# Weighing nanobody changes against a DUF1330 protein

The target is a small DUF1330 domain-containing protein. Its site centres on an alanine-rich helix, flanked by a strand and a second helix.

Target sequence: MPKGYWVAHVDVDDMEIYKRYIAANAAPFAEYGARFLVRGGGRQTPEGQARARTVVIEFPSYEAALACYDSPGYQAAKALRDPVSTGDLVIIEGYDG

Starting nanobody: EVQLVESGGGLVQPGGSLTLSCAASGFTSSIYYTAWYRQAPGKKRELVAGVSNEGYTSYMDSVKGRFTISRDNAKNSVYLQMNSLRAEDTAVYYCAAIRDEGYFRMYWGQGTLVTVSS

Folding the sequences together gives this model.
Amino acid sequence: MPKGYWVAHVDVDDMEIYKRYIAANAAPFAEYGARFLVRGGGRQTPEGQARARTVVIEFPSYEAALACYDSPGYQAAKALRDPVSTGDLVIIEGYDG
Amino acid sequence: EVQLVESGGGLVQPGGSLTLSCAASGFTSSIYYTAWYRQAPGKKRELVAGVSNEGYTSYMDSVKGRFTISRDNAKNSVYLQMNSLRAEDTAVYYCAAIRDEGYFRMYWGQGTLVTVSS
Repeated sequence: MPKGYWVAHVDVDDMEIYKRYIAANAAPFAEYGARFLVRGGGRQTPEGQARARTVVIEFPSYEAALACYDSPGYQAAKALRDPVSTGDLVIIEGYDG
Repeated sequence: EVQLVESGGGLVQPGGSLTLSCAASGFTSSIYYTAWYRQAPGKKRELVAGVSNEGYTSYMDSVKGRFTISRDNAKNSVYLQMNSLRAEDTAVYYCAAIRDEGYFRMYWGQGTLVTVSS
């Protein structure tokens, strides 16, 4: 069964406030089995443009990835980051190749 | 390893109050977030409230204004003050701690029963 993924590129306007979101997202991420594969690490952008911070999160299934986003816990955490960040978030099914 | 012991559950009338306690032991210095979950019969376990190691709190909508989560770092303990209790708050309440070990790892207590009935 393919895994589920969050792929995000985010600009953070206020890291001090954004850290409140980072703390609050721990519970829903743990609940839905999230595992960070990429968490703002070093990167190059050889083609195109991407917002400054890249995050990739793996979930046990596509359904779990979708359910985490829709969960009350994650939505409460998201409310903390919305005023201080701009981003693109894609929730996508993995490839079983 | 982290061990969690909940206490403070019991039988209470509607409108009453209870304080739940969650005492942590073991490798507690790396606990990143502590949360209370609850599970009523026939329902999924749901996040009720949580608090980070820096004191940031969050609450589910239905308990906001009635429940208060707090922490005492000296005692490695987290508390849930529950006021204005309702029948729908009846559940087994679980303390959960999340350690950042490179990945988030979740530890659970055994649960404490809260029954709200007239």

Numbering is sequential along each chain, with no antibody scheme. Every structure and binding outcome described here is computed, not measured.

Initially, the binder's Tyr32, Tyr33, Leu47, Ile98, Phe104 and Met106 cover the target helix between Ala23 and Ala30. Each candidate is made from, and compared with, the current lead, beginning with the starting nanobody. Changes carry forward only when a candidate ranks higher.

## 1. Candidate Y56E

The binder's Tyr56, in CDR2, rests against target Arg20. How does glutamate fare in its place?

Prediction: The candidate ranks lower, and no reliable binding pose emerges. Glutamate could in principle pair with arginine, but that apparently does not make up for losing the ring's broad surface.

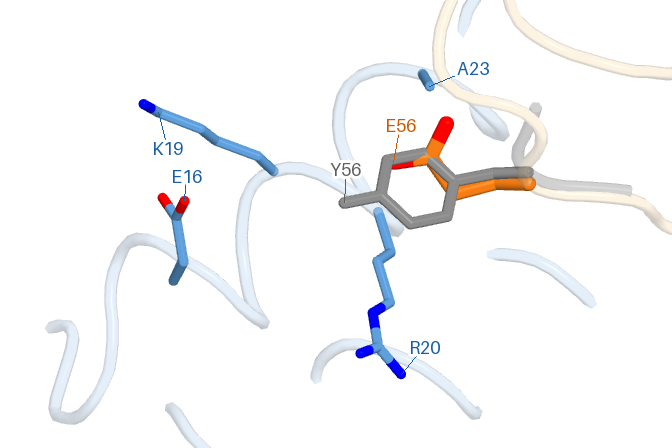
Y56E overlaid on the earlier pose, with the old side chain gray, the new one orange and target residues, including Lys19 and Arg20, blue. Throughout, dashed lines are the polar contacts of just the one model drawn; some don't hold up in repeat predictions, and the text doesn't count them.

## 2. Candidate Y33I + G102H + Y103R + M106N

In CDR1, Tyr33 covers target Ala23, Ala24, Ala26 and Ala27. In CDR3, Gly102 has no stable partner, Tyr103 meets target Arg35, and Met106 meets target Ala30. What follows from replacing all four?

Prediction: Modelled binding is greatly reduced, and the nanobody cannot be placed with confidence. Poorer cover for the alanines is a plausible cause, but no single change can be blamed.

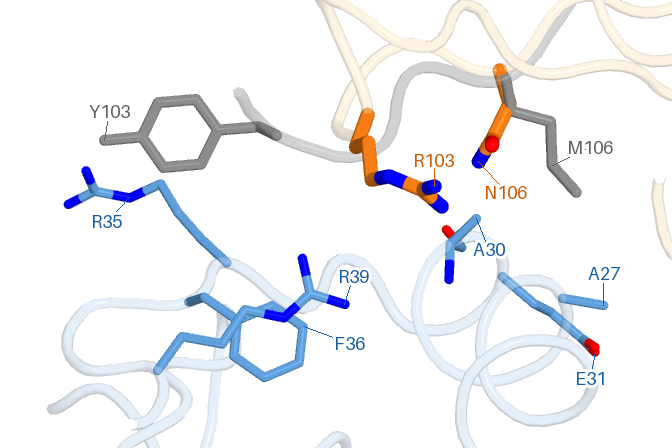
M106N and Y103R overlaid on the earlier pose, near target Ala30, Glu31 and Arg35.

## 3. Candidate S52G + Y56W + Y103H + F104Y

The binder's Ser52 grazes target Ala23, while its Tyr56 and Tyr103 meet target Arg20 and Arg35, respectively. Its Phe104 nestles among target Ala26, Phe29, Ala30 and Phe36. What does trimming the serine and exchanging the rings do?

Prediction: This combination ranks lower, with an uncertain pose. A hydroxyl at position 104 may suit the nonpolar pocket poorly, though the other changes could equally be responsible.

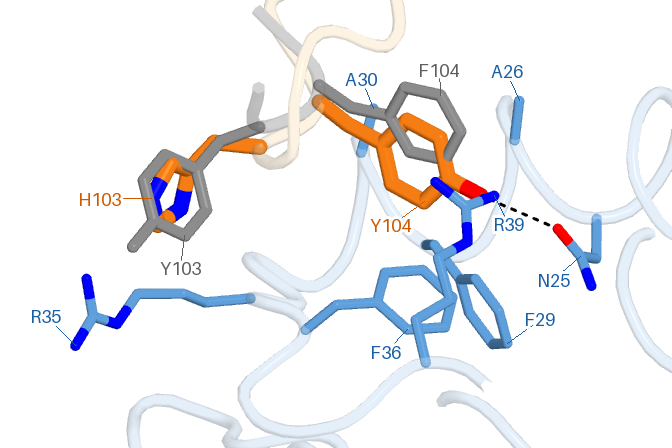
F104Y and Y103H beside target Phe29, Arg35 and Phe36.

## 4. Candidate M106L

The binder's Met106 lies against target Ala30. Does a branched leucine make a difference?

Prediction: Expected binding is essentially unchanged, so methionine stays. Leu106 leans on target Glu31 instead, suggesting that a similarly sized hydrophobic residue can serve here.

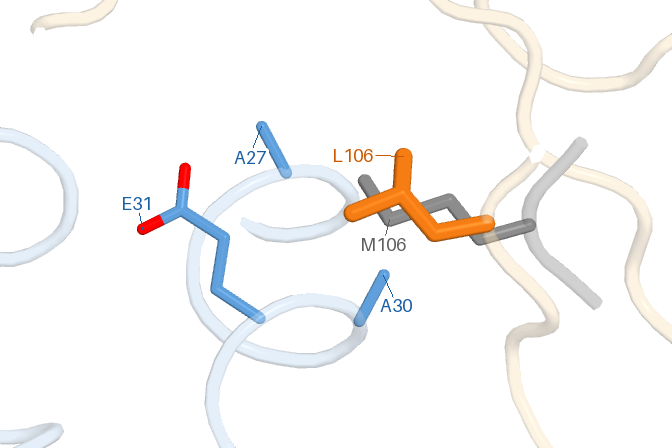
M106L near target Ala27, Ala30 and Glu31.

## 5. Candidate Y32V + I98P + Y103G + F104L

The binder's Tyr32 touches target Ala26, and its Ile98 spans target Ala26, Ala27 and Ala30. Its Tyr103 meets target Arg35, and its Phe104 fills the nonpolar pocket. How do smaller residues compare?

Prediction: They rank far lower and yield no dependable pose. Together they remove much packing surface, and proline may distort CDR3, but these effects cannot be separated.

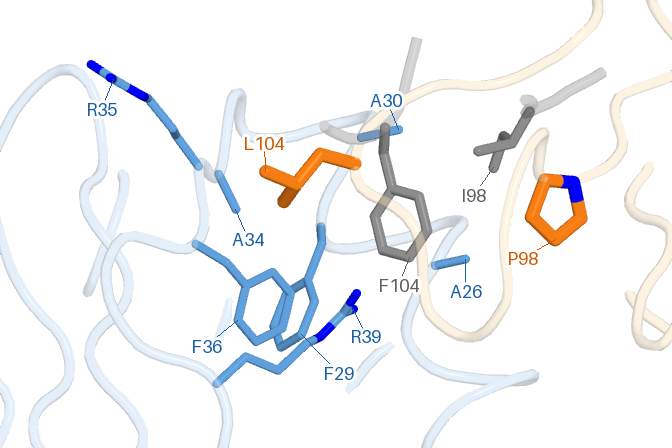
F104L and I98P near target Ala26, Phe29, Ala30 and Phe36.

## 6. Candidate Y103E

The binder's Tyr103 lies along target Arg35. What happens with a negative charge there?

Prediction: The ranking is about level, and the current lead stays. Glu103 still touches Arg35, and binder Gly102 gains a backbone hydrogen bond with target Phe36. No salt bridge appears, which may be why the opposite charge brings no advantage.

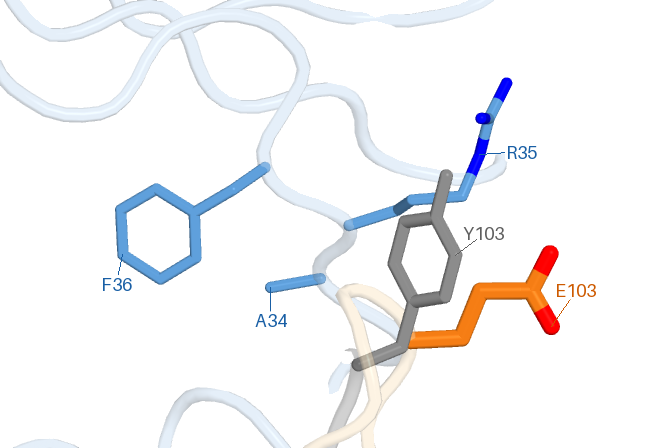
Y103E beside target Ala34, Arg35 and Phe36.

## 7. Candidate Y103R

What if the same tyrosine, against target Arg35, gives way to a positive charge?

Prediction: Computed binding is greatly improved, making this the current lead. Arg103 lies against Arg35 despite their like charges and hydrogen-bonds to the backbone of target Gly33. The binder's framework Met60 also reaches target Pro72 and Ala76. Arginine's reach and hydrogen-bond donors probably outweigh the repulsion, a benefit hidden among the other changes of candidate 2.

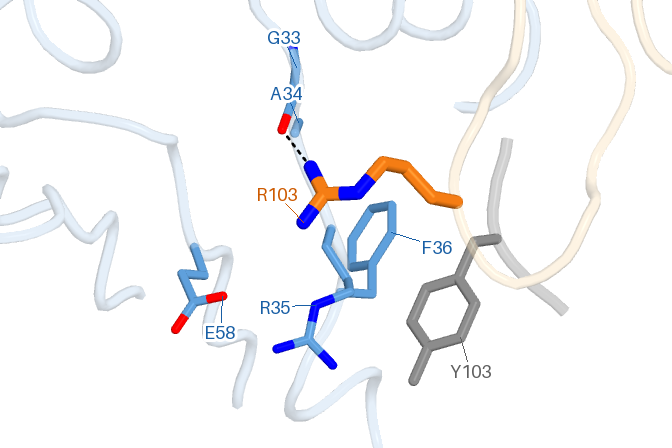
Y103R near target Gly33, Arg35 and Glu58.

## 8. Candidate F104L

In the current lead, Phe104 contacts target Ala26, Phe29 and Ala30. How does leucine do on its own?

Prediction: It ranks lower. Leu104 keeps Phe29 and Ala30 and adds a backbone hydrogen bond with target Ala34, but leaves Ala26. Binder Tyr33 loses target Ala24 and Ala27, and binder Tyr37 loses its hydrogen bond to target Glu31. Gains elsewhere, including a salt bridge from binder Glu54 to target Lys19, seem not to offset the looser fit.

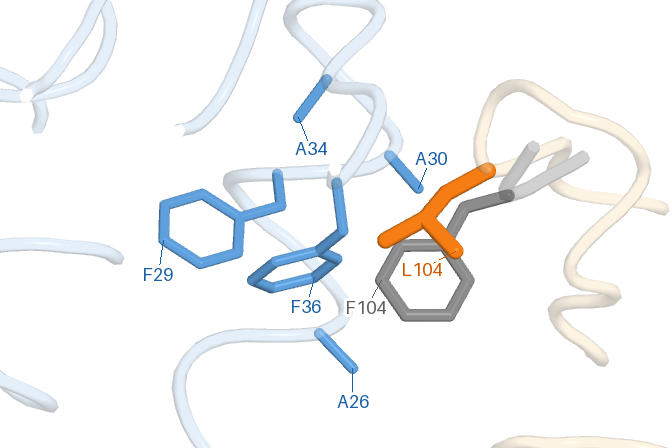
F104L among target Ala26, Phe29, Ala30 and Ala34.

## 9. Candidate R103W

The binder's Arg103 touches target Arg35 and bonds to the backbone of target Gly33. What does tryptophan bring?

Prediction: Modelled binding is sharply reduced. Trp103 keeps the Arg35 contact without the Gly33 bond, and binder Met60 leaves the second helix. Binder Asp100 gains a salt bridge with target Arg39, yet bulk appears a poor substitute for arginine's polar tip.

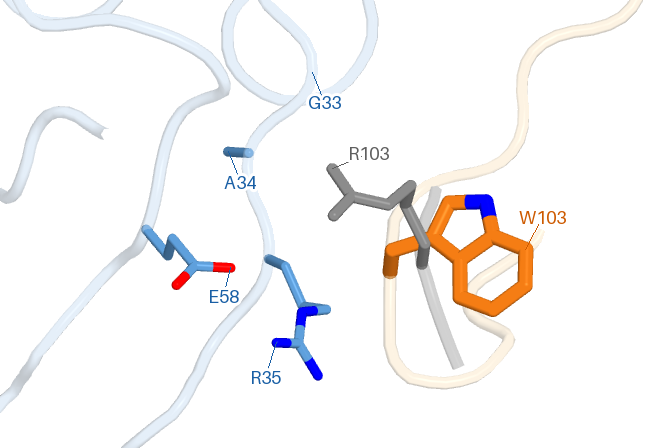
R103W near target Gly33, Arg35 and Glu58.

## 10. Candidate R103L

How does leucine compare with the binder's Arg103 beside target Gly33 and Arg35?

Prediction: This candidate also ranks far lower. Leu103 touches Arg35 and the same salt bridge appears, but the Gly33 bond goes, as does some packing by binder Tyr33 and Met60. Every residue compared singly here touches Arg35, so that contact alone seems insufficient.

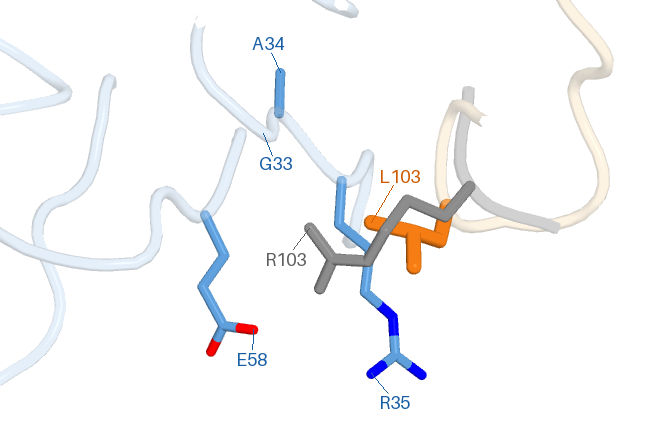
R103L beside target Gly33, Ala34 and Arg35.

## 11. Candidate Y32N

The binder's Tyr32 rests on target Ala26. What is the effect of a small, polar asparagine?

Prediction: The candidate ranks higher and becomes the current lead. Asn32 makes no lasting contact, and binder Tyr33 loses target Ala27. However, in CDR3, Asp100 pairs with target Arg39, Gly102 bonds to the backbone of target Phe36, and Phe104 reaches target Ala34. The benefit is probably indirect, with CDR3 settling against the strand.

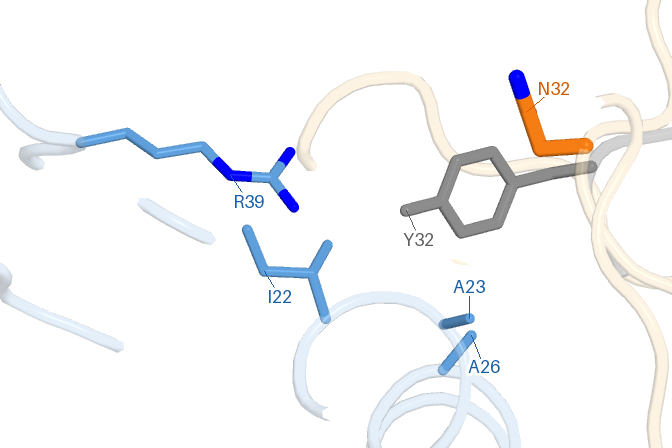
Y32N near target Ala23, Ala26 and Arg39.

## 12. Candidate I98W

The binder's Ile98 sits over target Ala26, Ala27 and Ala30. How does a much larger side chain fare?

Prediction: Expected binding is greatly reduced, with no trustworthy pose. Alanines let the binder approach the helix closely, likely leaving too little room for tryptophan.

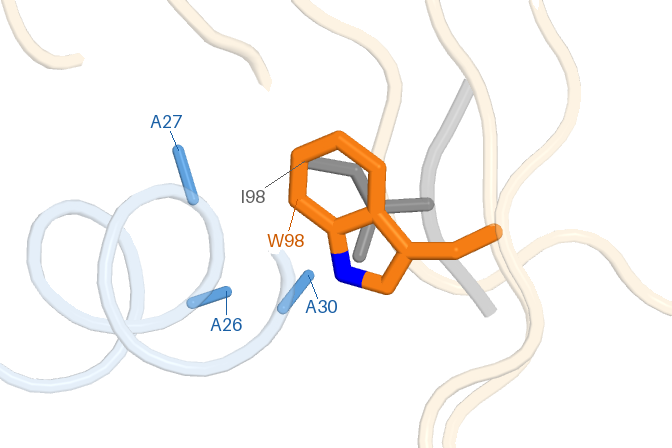
I98W facing target Ala26, Ala27 and Ala30.

## 13. Candidate M106Y

The binder's Met106 now touches target Ala30 and Glu31. What happens with tyrosine?

Prediction: It ranks far lower, and its placement is unresolved. Since leucine is tolerated in an earlier background, the rigid, larger ring may simply not fit.

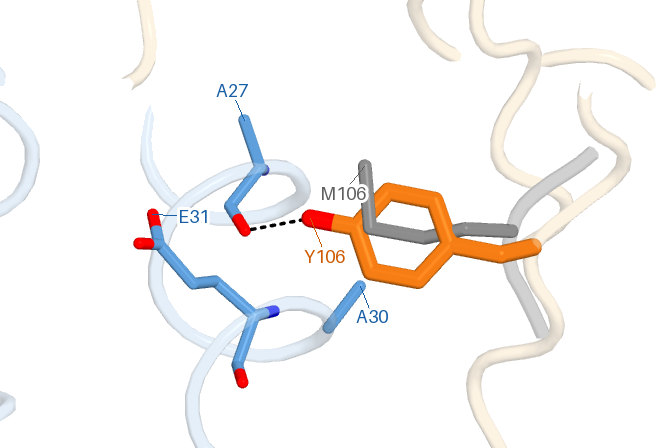
M106Y beside target Ala27, Ala30 and Glu31.

## 14. Candidate G102V

The binder's Gly102 shares a backbone hydrogen bond with target Phe36. What does valine do here?

Prediction: Computed binding is reduced. Val102 only brushes target Arg35 and Phe36, and the backbone bond disappears, as does a hydrogen bond from binder Tyr56 to target Glu16. Branching may hinder the loop's approach to the strand.

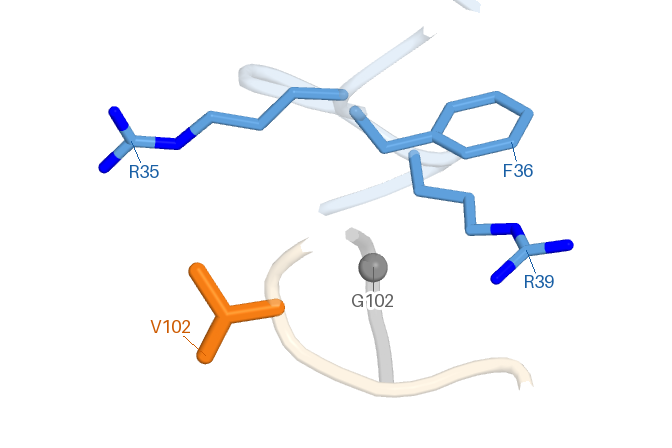
G102V near target Arg35, Phe36 and Arg39.

## 15. Candidate G102S

And if the same glycine, bonded to target Phe36, becomes serine?

Prediction: Serine ranks lower too. The backbone bond survives, but as with valine, binder Tyr56 loses its bond to target Glu16 while binder Tyr33 regains target Ala27. Local contacts do not explain the result; perhaps the loop needs glycine's flexibility.

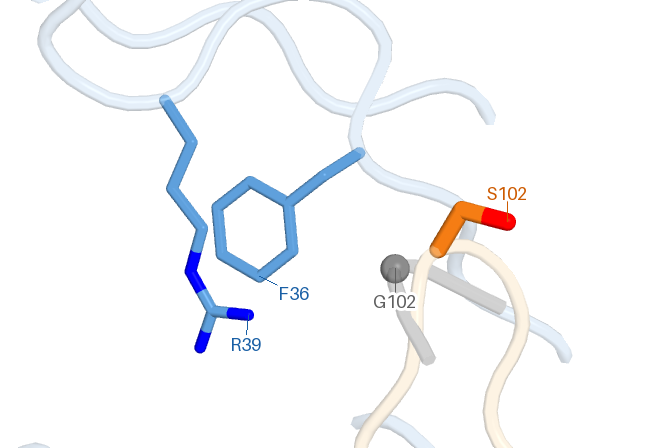
G102S beside target Phe36 and Arg39.

## 16. Candidate N32Y + T34M + S58F + F104L

The binder's Asn32 and Thr34 lack stable partners, its Ser58 skims target Ala24, and its Phe104 occupies the pocket by target Phe29 and Phe36. How does this set of changes rank?

Prediction: It ranks higher and becomes the current lead. Phe58, in CDR2, bridges the target's helices, touching Ala24, Ala76, Ala77 and Leu80. Leu104 contacts target Phe29, Ala30 and Phe36 and bonds to the Ala34 backbone. Tyr32 returns to target Ala26, while Met34 finds no steady partner. Phe58 is a plausible contributor, since earlier single comparisons favor Asn32 and Phe104, but no candidate isolates it.

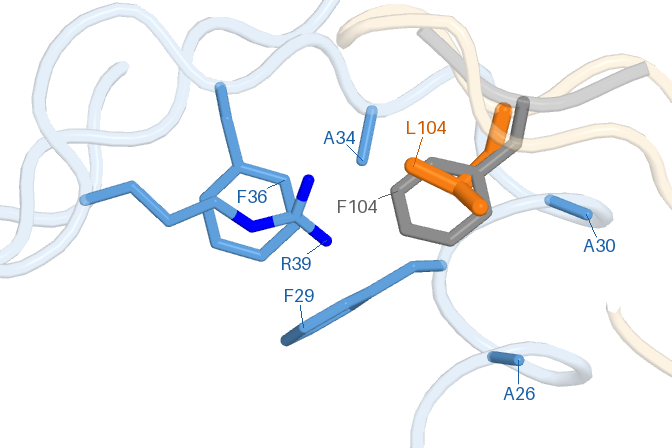
F104L among target Phe29, Ala30, Ala34 and Phe36.

## 17. Candidate Y32R + Y56F + F58S + D100G

The binder's Tyr32 touches target Ala26, and its Tyr56 covers target Lys19, Arg20 and Ala23. Its Phe58 spans both helices, and its Asp100 pairs with target Arg39. What comes of changing them together?

Prediction: Modelled binding is steeply reduced. Phe56 keeps tyrosine's packing, but Ser58 only grazes target Ala24 and Ala76, and binder Met60 leaves the second helix. Gly100 loses the salt bridge, while Arg32 brings positive charge near target Arg39. Lost packing and repulsion may both contribute.

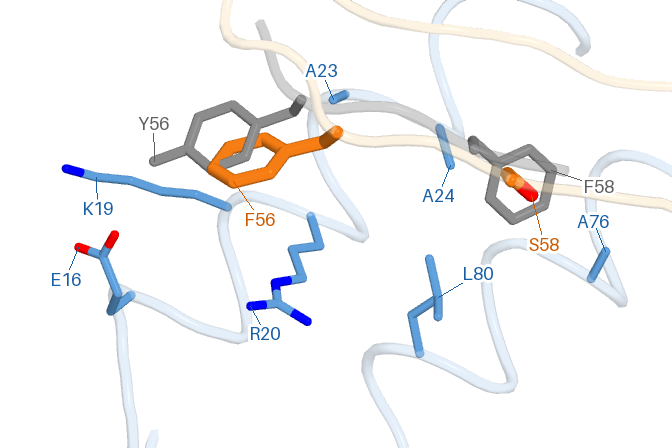
Y56F and F58S near target Arg20, Ala24, Ala76 and Leu80.

## 18. Candidate Y33V

The binder's Tyr33 now rests on target Ala23 and Ala26. How does valine compare?

Prediction: Expected binding is about the same, so tyrosine stays. Val33 touches the same alanines, suggesting that the ring is dispensable here. Nearby contacts shift: binder Tyr56 regains its bond to target Glu16, and binder Phe58 trades target Ala76 and Ala77 for Ala23.

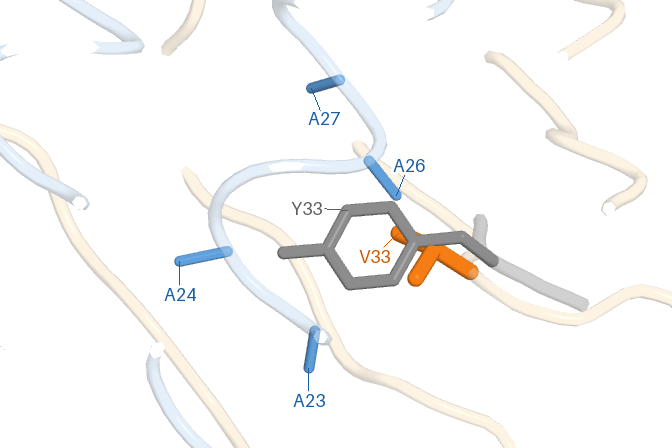
Y33V facing target Ala23, Ala24, Ala26 and Ala27.

## What the predictions favor

Candidate 16 is the best overall and ranks far higher than the start, from which it differs by T34M + S58F + Y103R + F104L.

Final sequence: EVQLVESGGGLVQPGGSLTLSCAASGFTSSIYYMAWYRQAPGKKRELVAGVSNEGYTFYMDSVKGRFTISRDNAKNSVYLQMNSLRAEDTAVYYCAAIRDEGRLRMYWGQGTLVTVSS

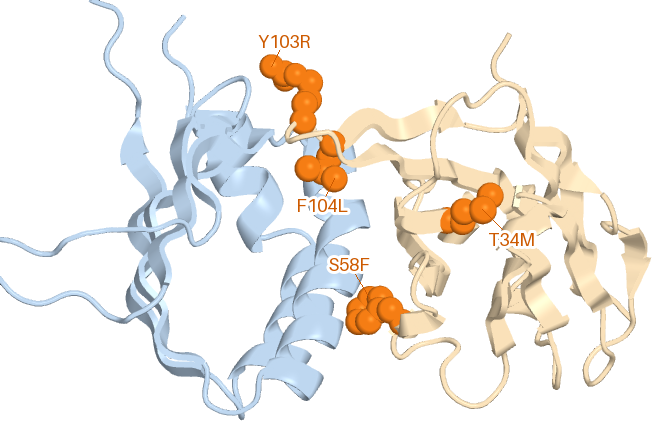
The final complex, with the target pale blue, the binder pale orange and side chains that differ from the start as orange spheres.

The predictions favor close-fitting hydrophobic cover for the target's alanine-rich helix: isoleucine at binder position 98, methionine or leucine at 106, and tyrosine or valine at 33. Position 104 suits a nonpolar residue, with phenylalanine ahead of leucine when compared alone. The best design also lays Tyr56 against target Arg20 and reaches the second helix through Phe58 and Met60.

Along the target strand, they favor glycine at binder position 102 and especially arginine at 103, although its bond to target Gly33 is absent from the final model. Binder Asp100 complements target Arg39.

They disfavor large rings at binder positions 98 and 106, glutamate at 56, even small side chains at 102, hydrophobic replacements for Arg103, and shrinking several contact residues at once.